# Mutating a minibinder against lumazine synthase

The target is 6,7-dimethyl-8-ribityllumazine synthase from Corynebacterium glutamicum.

Target sequence: MAKEGLPAVELPDASGLKVAVVTARWNAEICDRLHKHAVDAGRAAGATVSEYRVIGALELPVVVQELARTHDAVVALGCVVRGGTPHFDYVCDSVTEGLTRIALDTSTPIGNGVLTTNTEEQAVERSGGEGSVEDKGAEAMVAALDTALVLSQIRATEG

Starting binder sequence: NFTILGIFKTLEEMLEFIQMFEQWLEEAEAEYAETGDPGVKNDIDYLRVELPHLRAWYERLRRNQ

A model of the two together, with the target as the first chain:
């Protein structure tokens, strides 16, 4: 009702920035949409976008770590849906901690678009497709690019 | 700082993580056989895909020490 029609994602001017998108394959319908929306947002903002795919969310940090050395920002996308075992909490925590550490170790913005939900329907609603209340792929890309621009400004004024 | 999957600092930590997932897979298979819970089934399906990949990755890293 109040969430009909997603708010427009305001795009920064990311001309000259190089960003990588790394997306898990697990939960493919959701992850493919996250990936497309992030890539489209990055390119619409003027960034050069490189694309990579991995098996699941656990494989995101090591690939992100490598790409963070050579890109102005990296966007990590995935989908973890709670099941009947404790693995959900461990996967979500491990990925979040790994991506945070990588961002701090490399001083490279990491856009975290890993959906972590109790149900598949909740993940669909955040994927940016028809009927969604969020567009997490696009939001993660914009946040990464905005942060990269802030860092660029800081480095230029201090260096 | 060296990290094997961006999560672990050592092969020992990686192996412990893999072994924990293997234990949960075994327990989930037993629970599913009793309950038929679809959420447990989804975990089994995920762990069956993920574990062979993690084990192969672990073995490649170990052999390259």
């Amino acid at each position: 009702m109040a969430k009909e029609g997603l708010p427009a994602v305001e795009l920064p001017d990311a001309s000259g920035l190089k960003v990588a998108v790394v997306t898990a394959r697990w939960n493919a319908e959701i992850c493919d949409r996250l990936h497309k929306h992030a890539v489209d947002a990055g390119r619409a903002a003027g960034a050069t976008v490189s694309e990579y795919r991995v098996i699941g969310a656990l494989e995101l940090p090591v690939v992100v770590q490598e790409l963070a050395r050579t890109h102005d920002a990296v966007v990590a996308l995935g989908c973890v849906v709670r099941g009947g075992t404790p693995h959900f909490d461990y996967v979500c925590d491990s990925v979040t901690e790994g991506l945070t550490r990588i961002a701090l170790d490399t001083s490279t913005p990491i856009g975290n678009g890993v959906l972590t939900t109790n149900t598949e329907e909740q993940a669909v609603e955040r994927s940016g497709g028809e009927g969604s209340v969020e567009d997490k792929g696009a939001e993660a890309m914009v946040a990464a690019l905005d942060t990269a621009l802030v860092l660029s400004q800081i480095r230029a004024t201090e260096g | 700082n060296f990290t094997i999957l961006g999560i672990f600092k050592t092969l020992e930590e990686m192996l412990e993580f893999i072994q924990m997932f293997e234990q949960w897979l075994e327990e989930a298979e037993a629970e599913y056989a009793e309950t038929g819970d679809p959420g447990v089934k989804n975990d089994i399906d995920y762990l069956r895909v993920e574990l062979p990949h993690l084990r192969a990755w672990y073995e490649r890293l170990r052999r390259n020490q």

Every structure and outcome here comes from computation, so "better" and "worse" describe predicted binding, not measured affinity.

## 1. G6E + W24E

The binder's loop residue Gly6 hydrogen-bonds through its backbone to the target's Arg101. Trp24, in the binder's first helix, rests against target Pro86, His87 and Tyr90. Is binding gained or reduced with G6E + W24E?

Prediction: Reduced. The mutant cannot be placed on the target with confidence. Either glutamate could be responsible, since one adds bulk to a loop and the other puts charge against a cluster of rings. The starting sequence remains the working design.

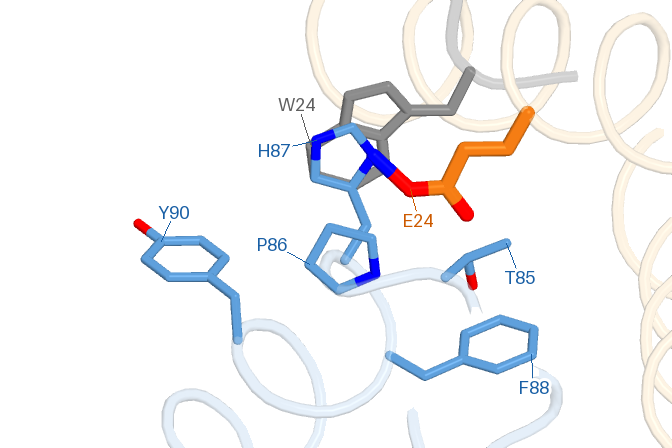
W24E near target Pro86, His87 and Tyr90, with the old side chain gray, the new one orange and the target blue, as in all the close-ups. Throughout, dashed lines are the polar contacts of just the one model drawn; the description keeps to bonds found in a majority of the models.

## 2. D43R + Y46F + E50Q

In the binder's second helix, Asp43 nestles against target Gly83, Thr85 and His87, hydrogen-bonding to the last two and to the Gly84 and Thr85 backbone. Binder Tyr46 touches target Trp26 and His87, while binder Glu50 touches target Leu58 and lies near the like-charged Glu59. What would you anticipate from D43R + Y46F + E50Q?

Prediction: A steep decline, with no reliable binding position. Long, positive arginine seems a poor substitute for a short hydrogen-bond acceptor, but the mutations are not separated. None is kept.

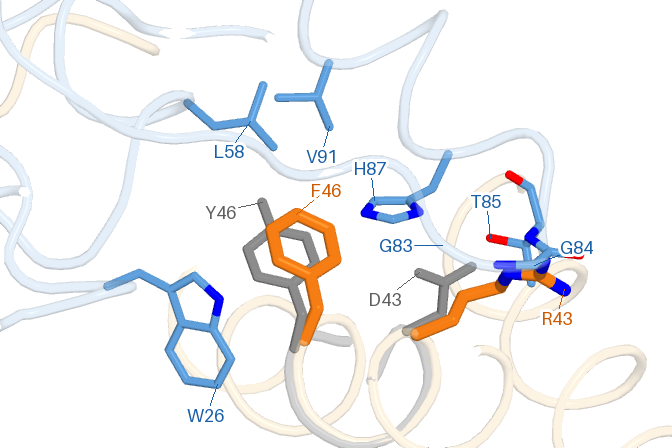
D43R and Y46F, overlaid on the earlier pose, near target Trp26, Gly84, Thr85 and His87.

## 3. G6E

Here only the binder's Gly6 changes, the residue whose backbone bonds to target Arg101. What does G6E do to binding?

Prediction: It impairs binding, and the pose is again uncertain. Glutamate might seem a natural partner for arginine, but the loop may need glycine's small size or unusual backbone freedom. This mutation could account for the first mutant's decline, leaving the effect of W24E unknown. Gly6 stays.

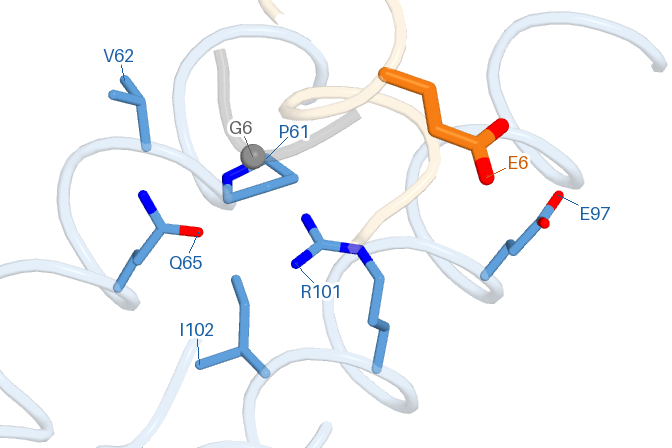
G6E, overlaid on the earlier pose, near target Val62, Gln65 and Arg101.

## 4. Q19R + W24V

Both sites are in the binder's first helix. Gln19 has no lasting contact with the target, while Trp24 covers target Pro86, His87 and Tyr90. Would Q19R + W24V be a step backward?

Prediction: No, a step forward. Val24 touches only Pro86, and Arg19 stays clear of the target. Binder Tyr46 now reaches target Val91, and the binder's Thr3 backbone bonds to target Gln65. A smaller residue at 24 may let the helices settle closer, though Arg19 could also contribute. This mutant becomes the working design.

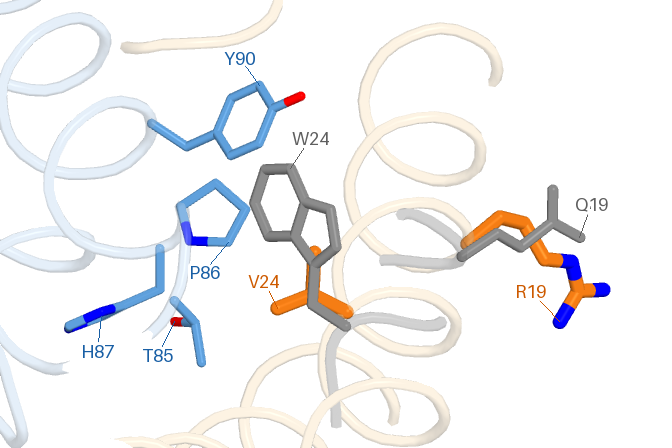
W24V and Q19R, with target Thr85, Pro86, His87 and Tyr90.

## 5. D43N + E50F

Binder Asp43 bonds to the target's Gly84, Thr85 and His87, and binder Glu50 lies against target Leu58, near Glu59. After D43N + E50F, how well does this binder bind?

Prediction: Probably far less well than before, and no dependable pose emerges. Asparagine keeps aspartate's size but loses the charge and trades an acceptor oxygen for a donor group, which may suit the target's loop poorly. The bulky Phe50 could also be at fault. Both mutations are dropped.

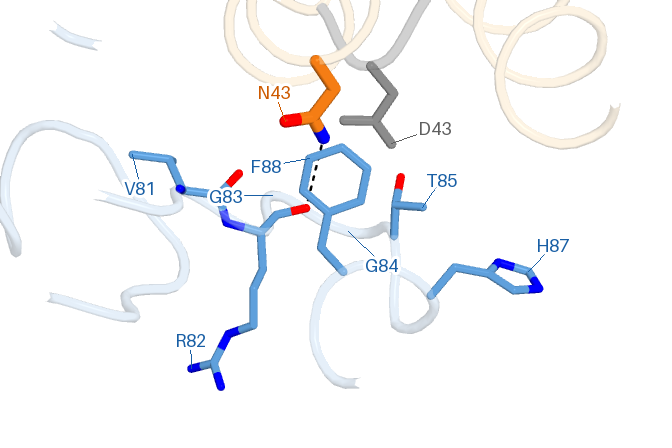
D43N beside target Gly83, Gly84, Thr85 and His87.

## 6. Y46H

Tyr46, in the binder's second helix, contacts target Trp26, His87 and Val91. Is binding gained or reduced with Y46H?

Prediction: Gained. His46 still touches Trp26 and His87. Binder Phe21 and Leu47 now meet His87 too, and binder Glu50 hydrogen-bonds to it and is no longer close to target Glu59. The binder gives up the Asp43 bond to His87 and the Val24 contact with Pro86. The smaller ring probably lets its neighbors gather around His87. His46 joins the working design.

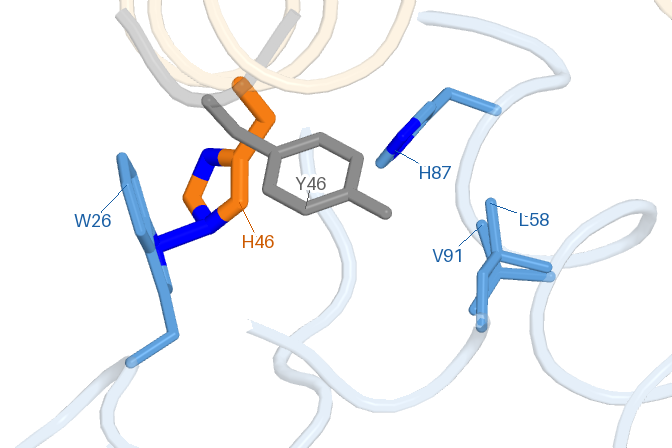
Y46H among target Trp26, Leu58, His87 and Val91.

## 7. I7M

The binder's loop residue Ile7 touches target Pro61 and Ser94, and its backbone bonds to target Arg101. If you tried I7M, what outcome would you anticipate?

Prediction: An improvement. Met7 keeps Pro61 and Ser94 and extends to target Leu58 and Val95, although the bond to Arg101 goes. The binder's loop adjusts: Gly6 takes over from Thr3 in bonding to target Gln65, and Leu5 leaves target Val62. Methionine's longer, unbranched chain likely reaches deeper into this mostly nonpolar pocket. Met7 is carried forward.

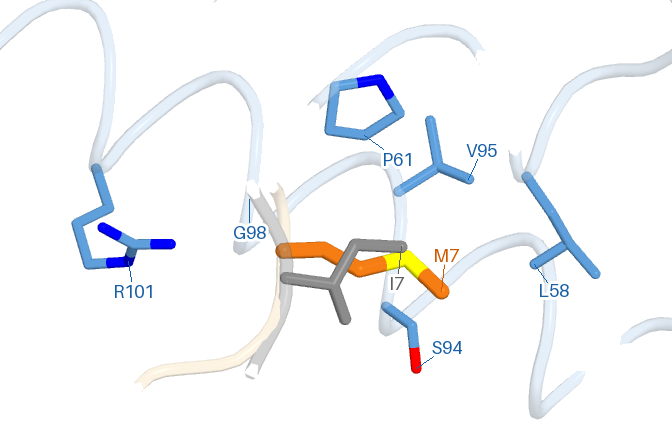
I7M with target Leu58, Pro61, Ser94 and Val95.

## 8. L47Q

Leu47, in the binder's second helix, leans on target His87. What does L47Q do to binding?

Prediction: It impairs binding severely. Gln47 still touches His87, and the visible changes lie farther off. The binder's Gly6 loses its bond to target Arg101 and Met7 loses target Val95, while Thr3 regains its bond to target Gln65. These shifts hardly explain so large a drop. Leucine may supply nonpolar support to the interface or the binder's own core, and it stays.

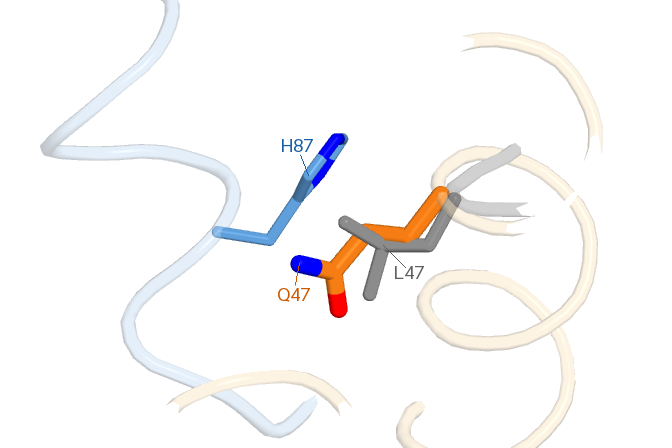
L47Q next to target His87.

## 9. G6E + M7I + E50R

Binder Gly6 bonds through its backbone to target Gln65 and Arg101, and binder Met7 fills the pocket at target Leu58, Pro61, Ser94 and Val95. Binder Glu50 touches target Leu58 and hydrogen-bonds to His87. Would G6E + M7I + E50R be a step backward?

Prediction: Yes, binding worsens sharply, and the binder's placement becomes uncertain. G6E was already unfavorable alone, and M7I undoes a gain, so the effect of reversing the charge at 50 cannot be read from this mutant. The working design is unchanged.

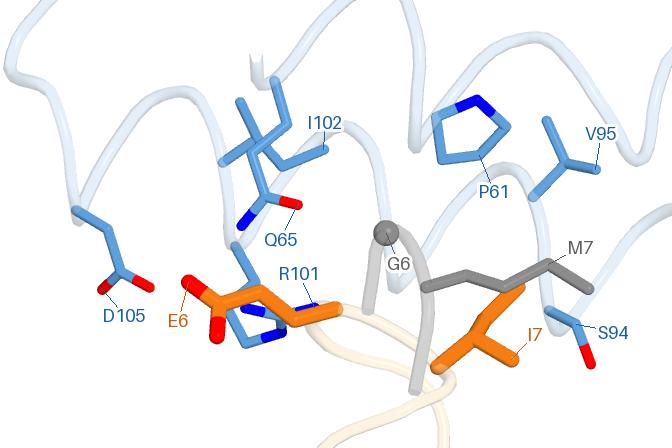
M7I and G6E, overlaid on the earlier pose, near target Pro61, Gln65, Val95 and Arg101.

## 10. T10S

Thr10 sits in the binder's loop and makes no consistent contact with the target. After T10S, how well does this binder bind?

Prediction: Probably about as well as before. Ser10 also stays off the target. Binder Phe2 picks up target Asp105 and the binder's Thr3 backbone bonds to target Gln65, with no clear benefit. Removing a methyl group away from the interface presumably matters little. The working design keeps Thr10.

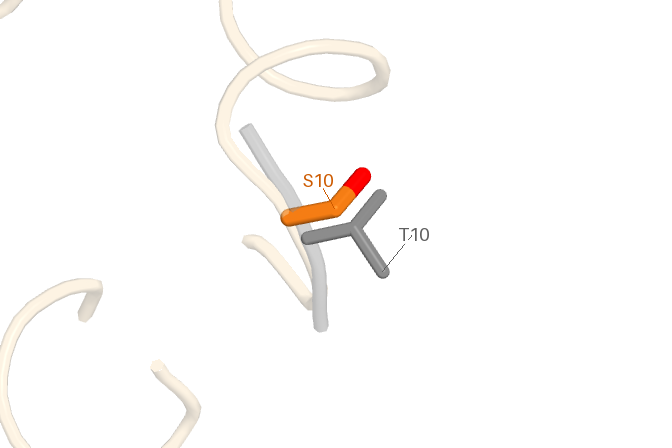
T10S, with no target residue near enough to be drawn.

## 11. T3D + I4L + D45E

At the binder's N-terminal end, Thr3 now has no stable target contact and Ile4 touches target Val62. Asp45, in the binder's second helix, only grazes target Trp26. Is binding gained or reduced with T3D + I4L + D45E?

Prediction: Gained. Leu4 lies against target Gln65 and Glu66, Asp3 remains off the target, and Glu45 still just brushes Trp26. Leucine's different branching may fit this helix surface better, but the gain belongs to the set as a whole. All three enter the working design.

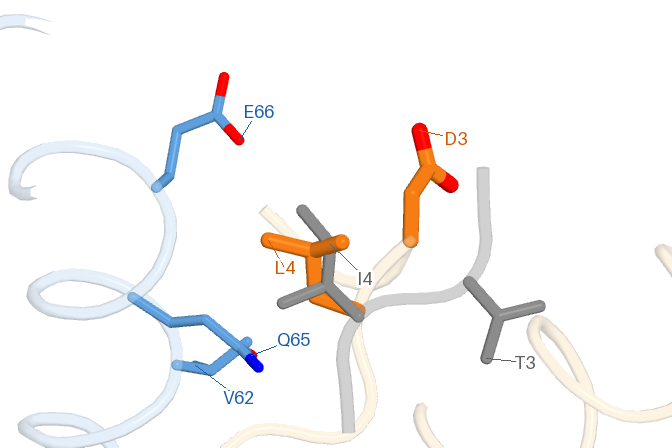
I4L and T3D, with target Val62, Gln65 and Glu66.

## 12. N1E + L4H + K9M

Along the binder's N-terminal loop, Asn1 skims target Glu66, Leu4 rests on target Gln65 and Glu66, and Lys9 lies against target Arg101. What would you anticipate from N1E + L4H + K9M?

Prediction: A large decline. None of the new residues holds on to the target. Binder Gly6 also loses its bond to Arg101, and binder Met7 slips from target Leu58 and Ser94. The loop appears to loosen as a whole, with no single mutation identifiable as the cause. The mutant is set aside.

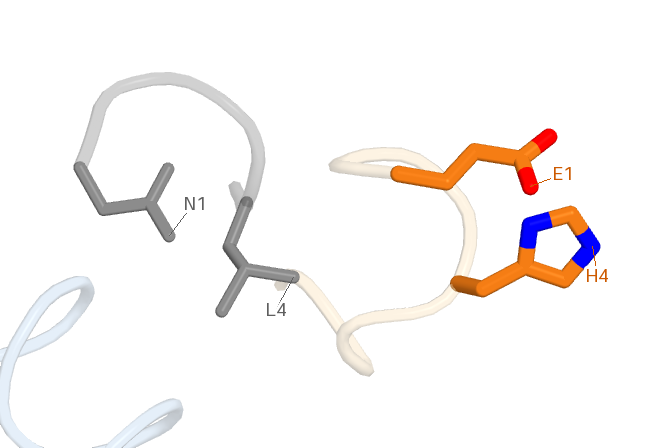
L4H and N1E, with the old binder overlaid on the new pose and no target residue close enough to draw.

## 13. N1Q + H46Y

Binder Asn1 has only a glancing contact with target Glu66, and binder His46 sits against target Trp26 and His87. What does N1Q + H46Y do to binding?

Prediction: It impairs binding. Gln1 makes no lasting contact, and Tyr46 touches the same residues as histidine. Binder Asp43 and Met7 regain bonds to target His87 and Arg101, respectively, but Met7 loses target Val95. Binder Phe17 moves from target Ser94 to Tyr90, which binder Val24 leaves. This agrees with the earlier preference for the smaller ring, although N1Q may contribute. Neither is adopted.

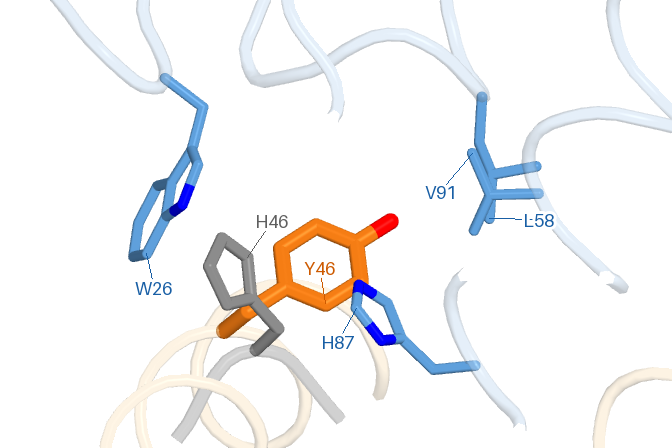
H46Y among target Trp26, Leu58, His87 and Val91.

## 14. F17Y

Phe17, in the binder's first helix, contacts target Leu58 and Ser94. Would F17Y be a step backward?

Prediction: No, more like standing still. Tyr17 keeps those contacts and adds hydrogen bonds to target Ser94 and the Tyr90 backbone, while binder Phe21 loses Leu58. The new bonds may only repay the lost packing and the cost of taking a hydroxyl out of water. Phe17 remains.

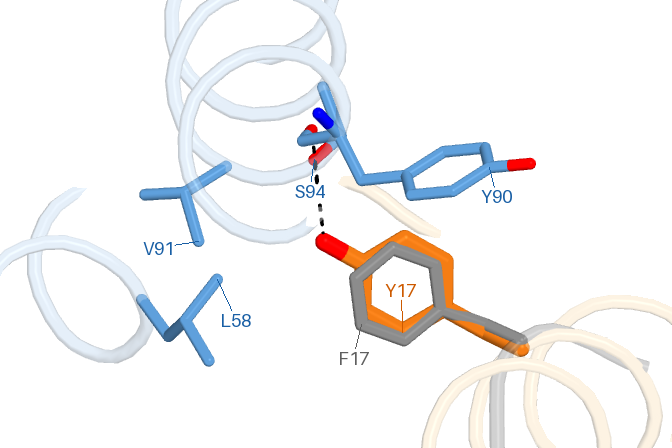
F17Y with target Leu58, Tyr90, Val91 and Ser94.

## 15. F17I + D43L

Binder Phe17 lies on target Leu58 and Ser94. Binder Asp43 touches target Gly83, Thr85 and His87 and hydrogen-bonds to Gly84 and Thr85. After F17I + D43L, how well does this binder bind?

Prediction: Probably much less well than before, with no trustworthy pose. Leucine resembles aspartate in shape, but its side chain cannot hydrogen-bond, which likely leaves the target's loop without a partner. Losing the ring at 17 may add to the cost. Both mutations are discarded.

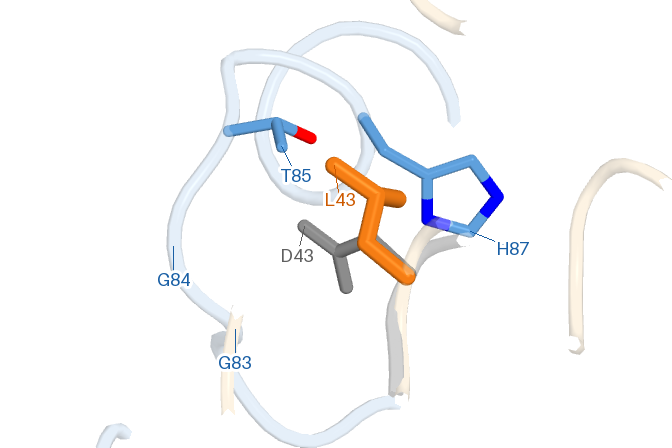
D43L, overlaid on the earlier pose, beside target Gly83, Gly84, Thr85 and His87.

## 16. K9D

The binder's loop residue Lys9 lies alongside target Arg101, although both are positively charged. Is binding gained or reduced with K9D?

Prediction: Reduced. Asp9 forms a salt bridge with Arg101, and binder Leu5 regains its packing and backbone bond with target Val62. However, binder Leu4 leaves target Gln65 and Glu66, and binder Gly6 loses its bond to Gln65. The salt bridge seems to come with a less favorable loop position. Lys9 stays.

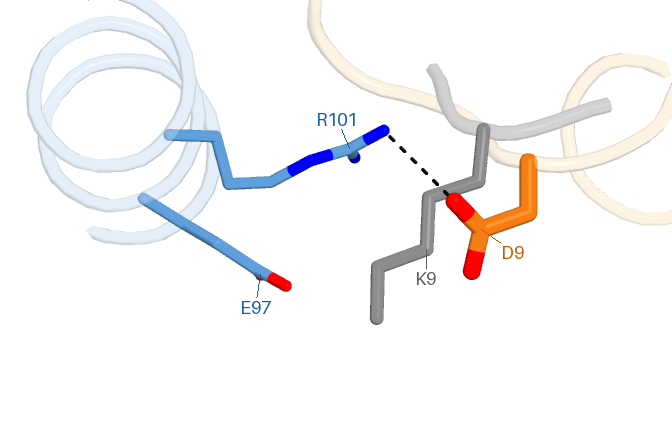
K9D near target Glu97 and Arg101.

## What this target wants from a binder

The best design is the mutant from section 11, which carries T3D + I4L + I7M + Q19R + W24V + D45E + Y46H. Its modelled interface is confident, and its predicted binding is far better than that of the starting binder.

Final binder sequence: NFDLLGMFKTLEEMLEFIRMFEQVLEEAEAEYAETGDPGVKNDIEHLRVELPHLRAWYERLRRNQ

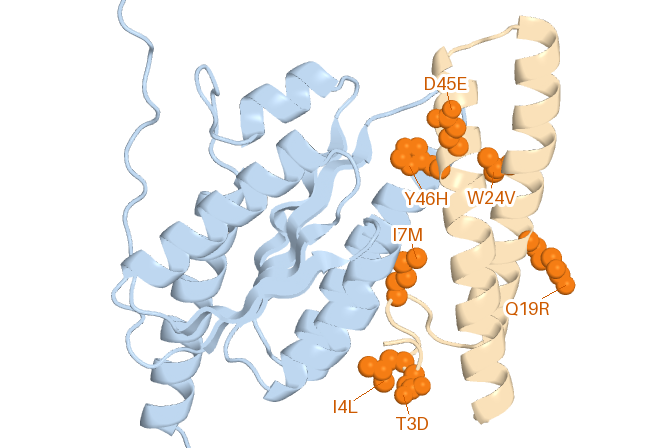
The final complex, with the target pale blue, the binder pale orange and the side chains that differ from the start as orange spheres.

Along the target's helices, the predictions favor glycine at binder position 6, bonding to target Gln65 and Arg101, and a long, flexible nonpolar side chain at 7, reaching Leu58 and Val95. Binder Leu4 and Lys9 flank this anchor. Binder Phe17, Met20, Phe21 and Val24 cover the surface around target Leu58 and Tyr90. Tyrosine does about as well at 17, and a large ring is unnecessary at 24.

Around the target's Gly84, Thr85 and His87, the predictions favor a short, charged acceptor at binder position 43, supported by the backbone bond from binder Gly39. Every mutant that replaces Asp43 fares far worse, though each carries other mutations. The preferred neighbors are a compact histidine at 46, against target Trp26 and His87, and a nonpolar leucine at 47. Binder Glu50 bonds to His87, but is never changed alone.

The predictions argue against glutamate at binder position 6, aspartate at 9 and glutamine at 47, and against disturbing Asp43. On this target, a new hydrogen bond or salt bridge is not enough to improve predicted binding when the packing around it suffers.